# Shaping a minibinder against tRNA-splicing endonuclease

The target surface covered by the binder is built mostly from helices and loops, and it mixes hydrophobic side chains with charged ones. It belongs to the tRNA-splicing endonuclease (endA) of Methanosarcina mazei.

Target sequence: MNLLKTQLKGDRVLAGKEAVAELYKTGYFGRPKDDGLELSLVEAAYLQSRGKLDIELEGKLLGFRAFFEQASLRQQNFELKYIVYKDLKERGYYVQPSAADFRVYPRGSHPGKSAAKIFVHVLSERQPLSVKLLQESVASAENVHKQFILAVVDEESDLTFYEIKSASPKGEMPEPFPAVKADATFLEDRVIAWDAEASGALYSRGFYGKMLDPERLQLSLVESLYLFSRGVIVVRDRKGKIFSFDEFVEKASEIEGSFLRKYSAYKALRDSGHVVKTGFKFGTHFRVYRKVESIEKIPHSEYLVNVIPEDYEFRLPVMSGAVRLANSVRKRMLFAVEKGEEVEYLDIGRVKM

Starting design, a helical minibinder of 81 residues: SPEVQEEIQKLLKEIQDLAKRAQEMGDPRAARLVQFLARVIKELLEKLLYTGDELLLELAKRYIKRLEQRVKQLEQQAEEG

Folding the sequences together gives this model.
Amino acid sequence: MNLLKTQLKGDRVLAGKEAVAELYKTGYFGRPKDDGLELSLVEAAYLQSRGKLDIELEGKLLGFRAFFEQASLRQQNFELKYIVYKDLKERGYYVQPSAADFRVYPRGSHPGKSAAKIFVHVLSERQPLSVKLLQESVASAENVHKQFILAVVDEESDLTFYEIKSASPKGEMPEPFPAVKADATFLEDRVIAWDAEASGALYSRGFYGKMLDPERLQLSLVESLYLFSRGVIVVRDRKGKIFSFDEFVEKASEIEGSFLRKYSAYKALRDSGHVVKTGFKFGTHFRVYRKVESIEKIPHSEYLVNVIPEDYEFRLPVMSGAVRLANSVRKRMLFAVEKGEEVEYLDIGRVKM
Amino acid sequence: SPEVQEEIQKLLKEIQDLAKRAQEMGDPRAARLVQFLARVIKELLEKLLYTGDELLLELAKRYIKRLEQRVKQLEQQAEEG
Repeated sequence: MNLLKTQLKGDRVLAGKEAVAELYKTGYFGRPKDDGLELSLVEAAYLQSRGKLDIELEGKLLGFRAFFEQASLRQQNFELKYIVYKDLKERGYYVQPSAADFRVYPRGSHPGKSAAKIFVHVLSERQPLSVKLLQESVASAENVHKQFILAVVDEESDLTFYEIKSASPKGEMPEPFPAVKADATFLEDRVIAWDAEASGALYSRGFYGKMLDPERLQLSLVESLYLFSRGVIVVRDRKGKIFSFDEFVEKASEIEGSFLRKYSAYKALRDSGHVVKTGFKFGTHFRVYRKVESIEKIPHSEYLVNVIPEDYEFRLPVMSGAVRLANSVRKRMLFAVEKGEEVEYLDIGRVKM
Repeated sequence: SPEVQEEIQKLLKEIQDLAKRAQEMGDPRAARLVQFLARVIKELLEKLLYTGDELLLELAKRYIKRLEQRVKQLEQQAEEG
């Protein structure tokens, strides 16, 4: 019995009508067309490697090496896509190649049973990942109720899978403090609130800053601007002159890189009912608590947060490191994307396929 | 009070005008700073609309005046360059 004869044409492999019964109806490979079956290059390479078909180009039979080299010239990132396709097939998934990489069916399902529920995008660890394009891809998947997964191929062709979701974190902390105009001074790289009653309340009820001593509160710059902008504190320089907003921001920006971007996320998180503290010991901008009831019994924070501009490009090893660290301390990793007036969040986590 | 609400609406209009002038400067960093500060003041004024807290109203007036001075300064710097 001869193997199925197929023709390499452009970026597709074309098979006759007999392939519909042998490949599509048994394994859901390819797309049925008027006179046969159209295979993607990764499907054709996979099926050829398993001895299911022969591939010809202009009347010449191509071996696996020759076909693989042809496919590499005809499709960008063919090698990476083949590695991921083969891995998912070997794990038992039904996989439908598309222009936007792969549509994947959950375990125990296939095209004849349900819709694909998973979108997989393929990248090398060396390729940059645009946050803007990532947000668009995640939004598109979520609009049709699909899970978005990024498959990252490292230099040894090992795979790591990340689930990426939009997030809207919401805390349970009550409304912020009234505008009491507690006196504070900007000293070097932080702010000291001097009033004992206000400092105690801000610390024990609002979970701002850290008590310098029993009567005085030390505030970070983002905490200070938040409280200052709400009239809770008044911030003076060393000579007693009250800072304006622009003077405070200019001085803070000289001290702290990307201060306004970091503050936008701080404000958004506090406004949505969270307690927000520095994430420095985790290598992140913030660690975030959904609720804190008592200073004596502080729960584990739920999120680590890094703030990025909307034109940010992830370096995948750096992203991987942040996600892994968050997971090792049982936290979710959020990337807060500053987008005009608003902050949008991406929840990035490692998953097993 | 009706008088406080009317004053808050007037101040919101001033903030909108300052934000527009910031967009027209041609220095993206300066414009971003002014728009950020205008947004902070606008949110303060909008909160005051529902509470009527006169202490915050006086604070907002001071910040608007200083922001206007800053916008004028930045506009003068752009014209001298």

All structures and binding outcomes described here come from computation, not measurement. Each variant is compared with the parent sequence, the best design up to that point, and every substitution is in the binder.

## 1. p.Arg62Gln, p.Tyr63Phe and p.Leu67Tyr

Q: What follows from combining p.Arg62Gln, p.Tyr63Phe and p.Leu67Tyr in helix 3?

A: Predicted binding stays equally poor. The substitutions remove a charge and a hydroxyl and add an aromatic ring, but neither the starting design nor this variant can be placed reliably on the target. The starting design remains the parent sequence.

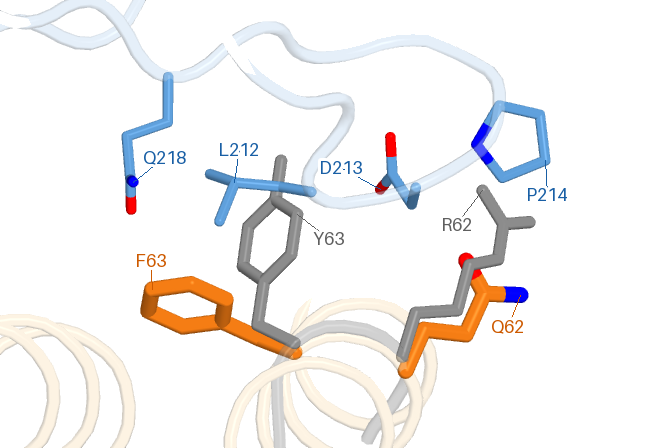
Substitutions p.Tyr63Phe and p.Arg62Gln, with the old binder overlaid on the new pose, old side chains in gray, new ones in orange, and target Leu212, Asp213, Pro214 and Gln218 in blue. The close-ups each come from a single predicted structure, whose polar contacts are dashed; the text follows the consensus of the predictions, so the two can differ.

## 2. p.Met25Leu and p.Lys47Arg

Q: What do p.Met25Leu, in a loop, and p.Lys47Arg, in helix 2, do together?

A: Predicted affinity is as poor as before. Both substitutions are conservative, and the binder still lacks a dependable pose from which to read contacts. Neither is kept.

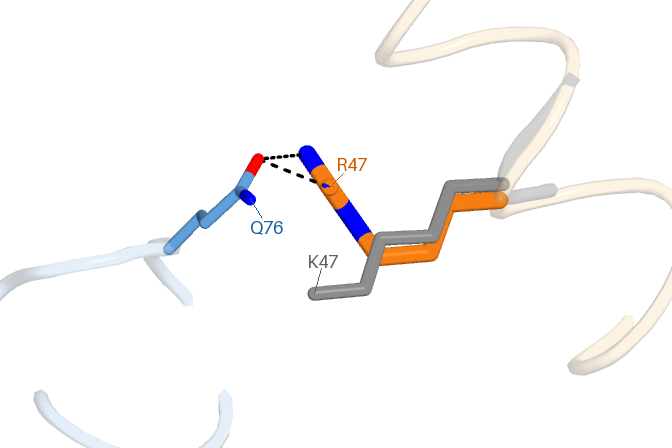
Substitution p.Lys47Arg and target Gln76, with the old binder overlaid on the new pose.

## 3. p.Glu43Trp

Q: How does the binder respond to p.Glu43Trp in helix 2?

A: Binding is predicted to be no better. Trading an acid for a large aromatic group leaves the binder's placement uncertain, and the parent sequence stands.

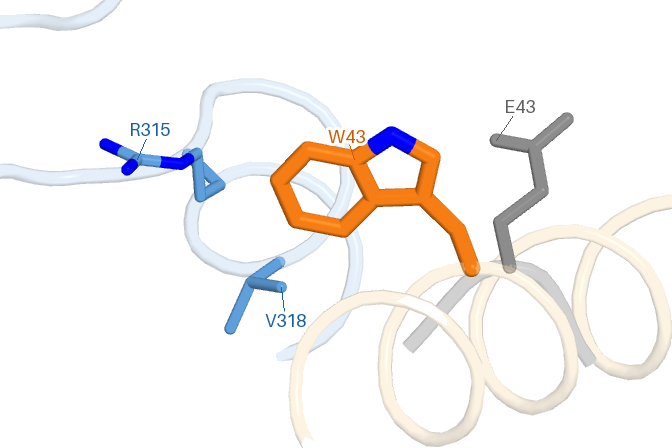
Substitution p.Glu43Trp and target Arg315 and Val318, with the old binder superposed on the new pose.

## 4. p.Tyr63Phe

Q: What does p.Tyr63Phe, in helix 3, do alone?

A: It is predicted to strengthen binding greatly. The binder now has a well-defined pose, with its Phe63 against target Phe228, Phe243, Ser244 and Phe245. Tyrosine's hydroxyl is plausibly costly to bury in this aromatic patch. Variant 1 contains the same substitution, so one or both of its companions there apparently cancel the benefit. This variant becomes the parent sequence.

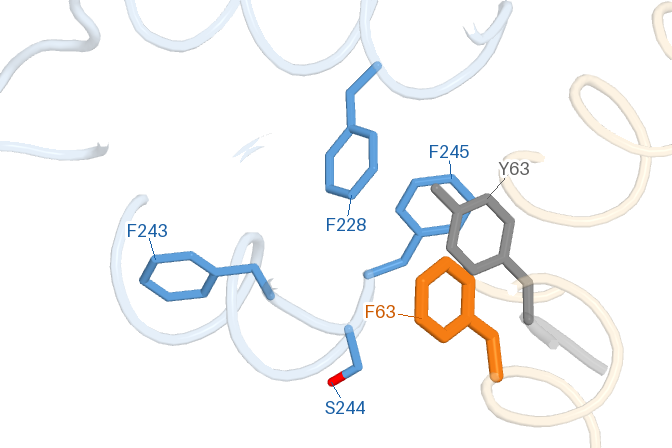
Substitution p.Tyr63Phe with target Phe228, Phe243, Ser244 and Phe245.

## 5. p.Lys47Arg

Q: What is the effect of p.Lys47Arg, in helix 2, on this parent sequence?

A: It is predicted to be tolerated, with affinity about level. Like the lysine, the arginine rests against target Arg230, another positive charge. It adds packing and a backbone hydrogen bond with target Pro178, while binder Leu56 loses touch with target Lys181. These changes may offset each other, and the substitution is not kept.

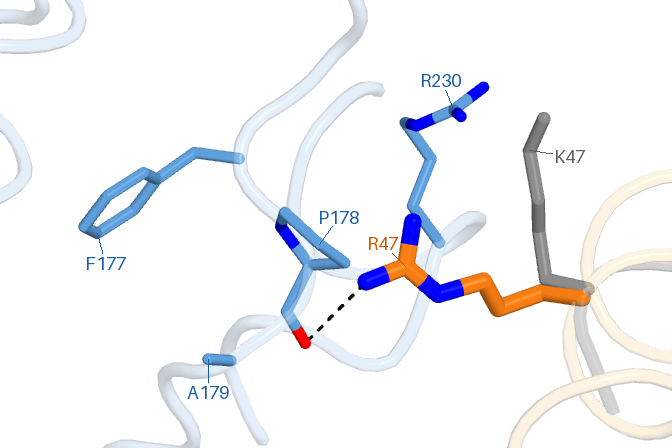
Substitution p.Lys47Arg with target Phe177, Pro178, Ala179 and Arg230.

## 6. p.Arg29Met and p.Val40Ile

Q: How do p.Arg29Met and p.Val40Ile fare in helix 2?

A: Predicted affinity decreases. Binder position 29 has no lasting target contact in either form. Binder Ile40 retains valine's contacts with target Leu225 and Phe245 and also reaches Ser229. Elsewhere, binder Arg62 gains a hydrogen bond to the backbone of target Ile242, but binder Lys47 and Arg66 lose their packing against target Arg230 and Ser244, respectively. The extra bulk may nudge the helices, though either substitution could be responsible. Both are dropped.

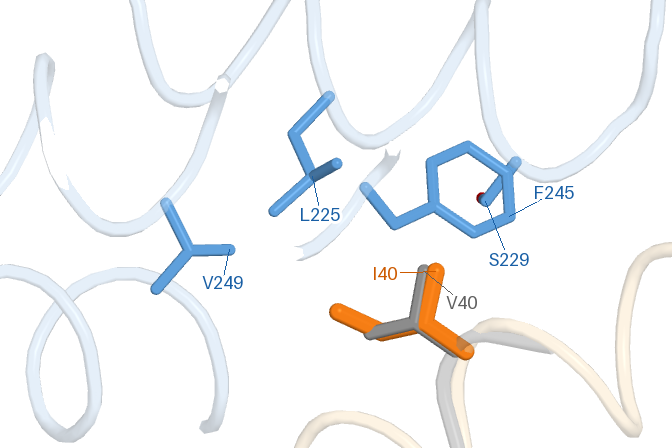
Substitution p.Val40Ile with target Leu225, Ser229, Phe245 and Val249.

## 7. p.Leu37Lys, p.Arg39Lys and p.Ile41Leu

Q: What happens when helix 2 carries p.Leu37Lys, p.Arg39Lys and p.Ile41Leu?

A: The combination is predicted to be severely damaging, and no reliable pose remains. In the parent sequence, Leu37 lies against target Phe245, Asp246 and Val249, Arg39 against target Glu341, and Ile41 against target Phe245. Placing a charge in the largely hydrophobic site of binder Leu37 is the likeliest cause, but it is not tested alone. The variant is discarded.

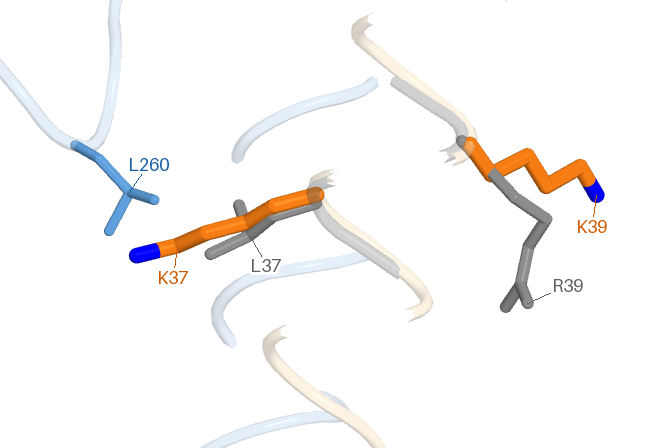
Substitutions p.Leu37Lys and p.Arg39Lys and target Leu260, with the old binder overlaid on the new pose.

## 8. p.Lys42Arg, p.Glu46Trp and p.Arg62Gln

Q: What comes of p.Lys42Arg and p.Glu46Trp in helix 2, with p.Arg62Gln in helix 3?

A: They are predicted to weaken binding slightly. None of the replaced residues contacts the target steadily, and among the new ones only Arg42 does, through a salt bridge with target Glu341. The contacts do not explain the decline. The parent sequence is retained.

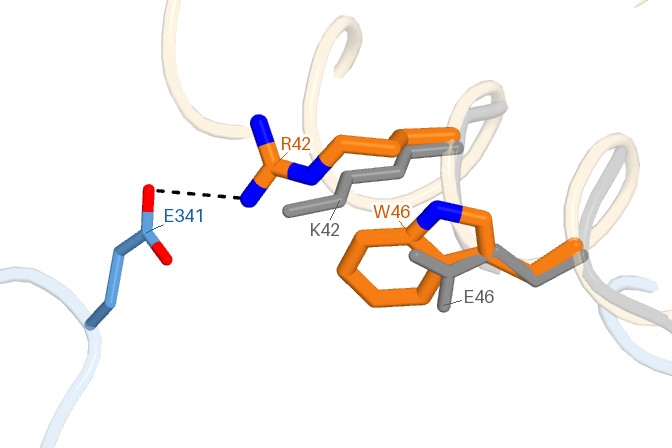
Substitutions p.Lys42Arg and p.Glu46Trp with target Glu341.

## 9. p.Leu44Phe and p.Lys47Arg

Q: What does pairing p.Leu44Phe with p.Lys47Arg in helix 2 do?

A: Predicted affinity increases. Binder Phe44 keeps leucine's packing against target Ser229 and Phe245 and its backbone-to-backbone hydrogen bond with that serine, while binder Arg47 stays beside target Arg230. Binder Glu43, Leu56 and Phe63 lose contact with target Ser229, Gly231 and Phe243, respectively.

Because p.Lys47Arg alone is neutral in variant 5, the gain probably depends on the phenylalanine, alone or together with the arginine. Its larger ring may fill the same site more fully. Both substitutions enter the parent sequence.

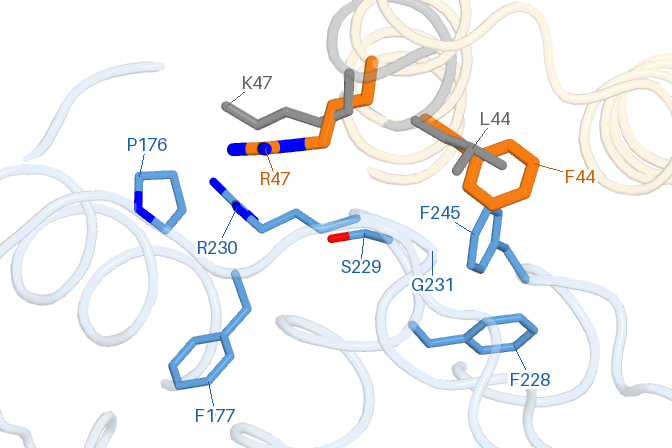
Substitutions p.Leu44Phe and p.Lys47Arg with target Pro176, Phe177, Phe228, Ser229, Arg230, Gly231 and Phe245.

## 10. p.Leu55Phe

Q: How does p.Leu55Phe in helix 3 fare?

A: Predicted affinity is essentially unchanged. The leucine only grazes target Lys181, whereas the ring lies against it. Binder Arg47 gains hydrogen bonds to the backbone of target Phe177 and Arg230, but binder Arg66 loses its hydrogen bond to target Ser244. Binder Glu43 also loses packing against target Arg230 and approaches the like charge of target Asp271. Gains and losses seem to balance, and the leucine stays.

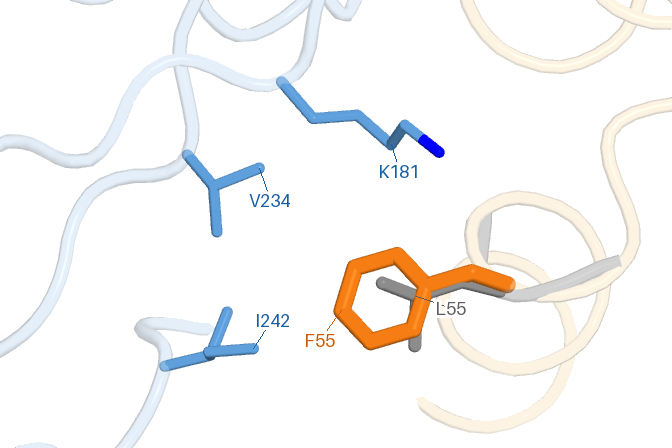
Substitution p.Leu55Phe with target Lys181, Val234 and Ile242.

## 11. p.Gln35Arg

Q: What follows from adding a charge to helix 2 with p.Gln35Arg?

A: The substitution is predicted to be tolerated, without benefit. The glutamine has no steady partner on the target, while the arginine forms a salt bridge with target Glu341. Binder Arg47 again bonds to the backbone of target Phe177 and Arg230, and binder Arg66 settles against target Ser244. The salt bridge may earn little because water competes for both charges. The variant is not carried forward.

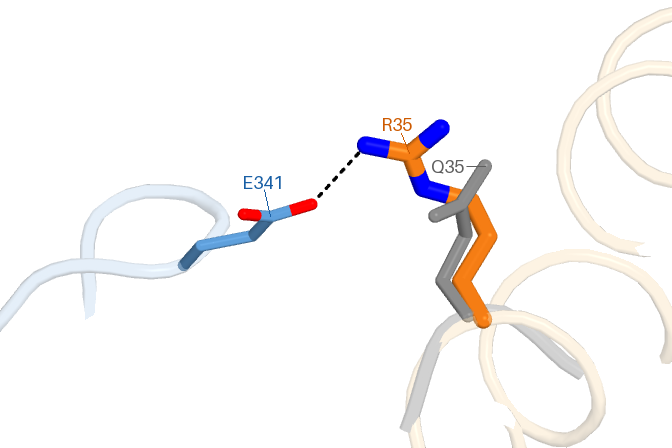
Substitution p.Gln35Arg with target Glu341.

## 12. p.Gln73Arg

Q: What follows from adding a charge to helix 3 with p.Gln73Arg?

A: It is predicted to be slightly advantageous. Neither side chain touches the target consistently, so the effect is probably indirect. Binder Arg70 gains a salt bridge with target Asp246, while binder Phe63 loses contact with target Phe228. Extra positive charge may suit a helix that faces acidic residues. This variant becomes the parent sequence.

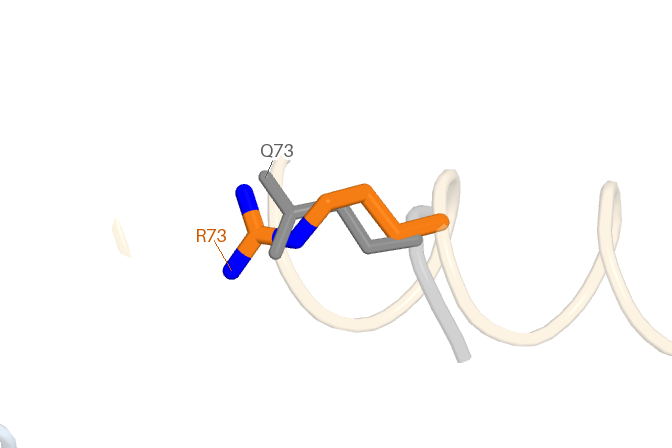
Substitution p.Gln73Arg, with no target residue near enough to draw.

## 13. p.Leu59Tyr

Q: What is the effect of p.Leu59Tyr in helix 3?

A: Predicted binding stays about the same. The tyrosine keeps leucine's contact with target Ile242 and extends to target Val234, and binder Arg47 gains a hydrogen bond to the backbone of target Arg230. Perhaps offsetting this, binder Arg62 nears the positive target Lys241, and binder Arg70 loses its salt bridge with target Asp246. The parent sequence stands.

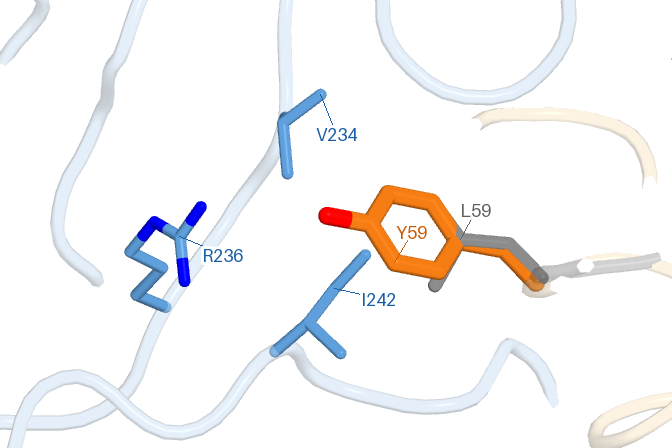
Substitution p.Leu59Tyr with target Val234, Arg236 and Ile242.

## 14. p.Phe36Ile and p.Arg66His

Q: What do p.Phe36Ile in helix 2 and p.Arg66His in helix 3 do together?

A: Predicted affinity decreases sharply. Binder Phe36 spans target Leu225, Val249, Leu260 and Tyr263, of which isoleucine reaches only Leu260. Binder Arg66 hydrogen-bonds to target Ser244 and forms salt bridges with target Asp246 and Glu247. The shorter, mostly neutral histidine touches target Ser244 and Asp246 and hydrogen-bonds to the latter, but makes no salt bridge.

Binder Phe44 and Arg62 also lose their hydrogen bonds to the target backbone, and binder Glu43 nears target Asp271, although binder Arg39 gains hydrogen bonds to target Ser264 and Glu341. Lost packing and lost charge pairing may both matter, and their shares cannot be separated. Neither substitution is kept.

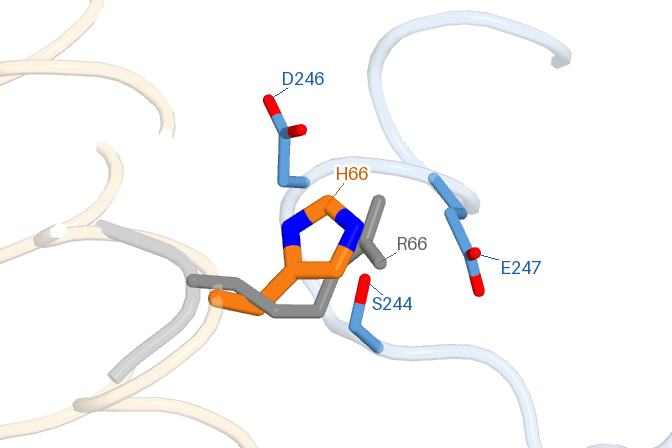
Substitution p.Arg66His with target Ser244, Asp246 and Glu247.

## The resulting design

The best design is variant 12, which carries p.Leu44Phe, p.Lys47Arg, p.Tyr63Phe and p.Gln73Arg. Its interface is modelled with confidence, and its predicted binding is far stronger than that of the starting design.

Final sequence: SPEVQEEIQKLLKEIQDLAKRAQEMGDPRAARLVQFLARVIKEFLERLLYTGDELLLELAKRFIKRLEQRVKRLEQQAEEG

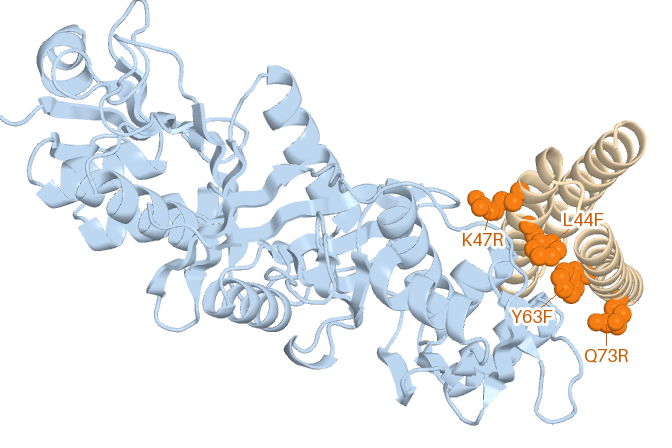
The whole final complex, with the target in pale blue, the binder in pale orange, and side chains that differ from the start as orange spheres.

## What this target wants from a binder

The predictions favor a hydrophobic core around target Phe245, supplied by binder Leu37, Val40, Ile41, Phe44 and Phe63, with binder Phe36 covering the neighboring patch. Phenylalanine is clearly preferred to tyrosine at binder position 63, and probably to leucine at 44.

Around that core, they favor complementary charges. Binder Arg66 and Arg70 face the acidic stretch of target Asp246 and Glu247, and binder Arg32 pairs with target Glu338. Binder Glu43 meets target Arg230 and Lys267, and binder Asp53 meets target Lys181.

The predictions caution against a charge at binder position 37, a smaller side chain at 36, loss of arginine at 66 and possibly extra bulk at 40, although each warning comes from a combined variant. Larger rings at binder positions 55 and 59, or new salt bridges to target Glu341, add contacts without improving predicted affinity in the variants tried.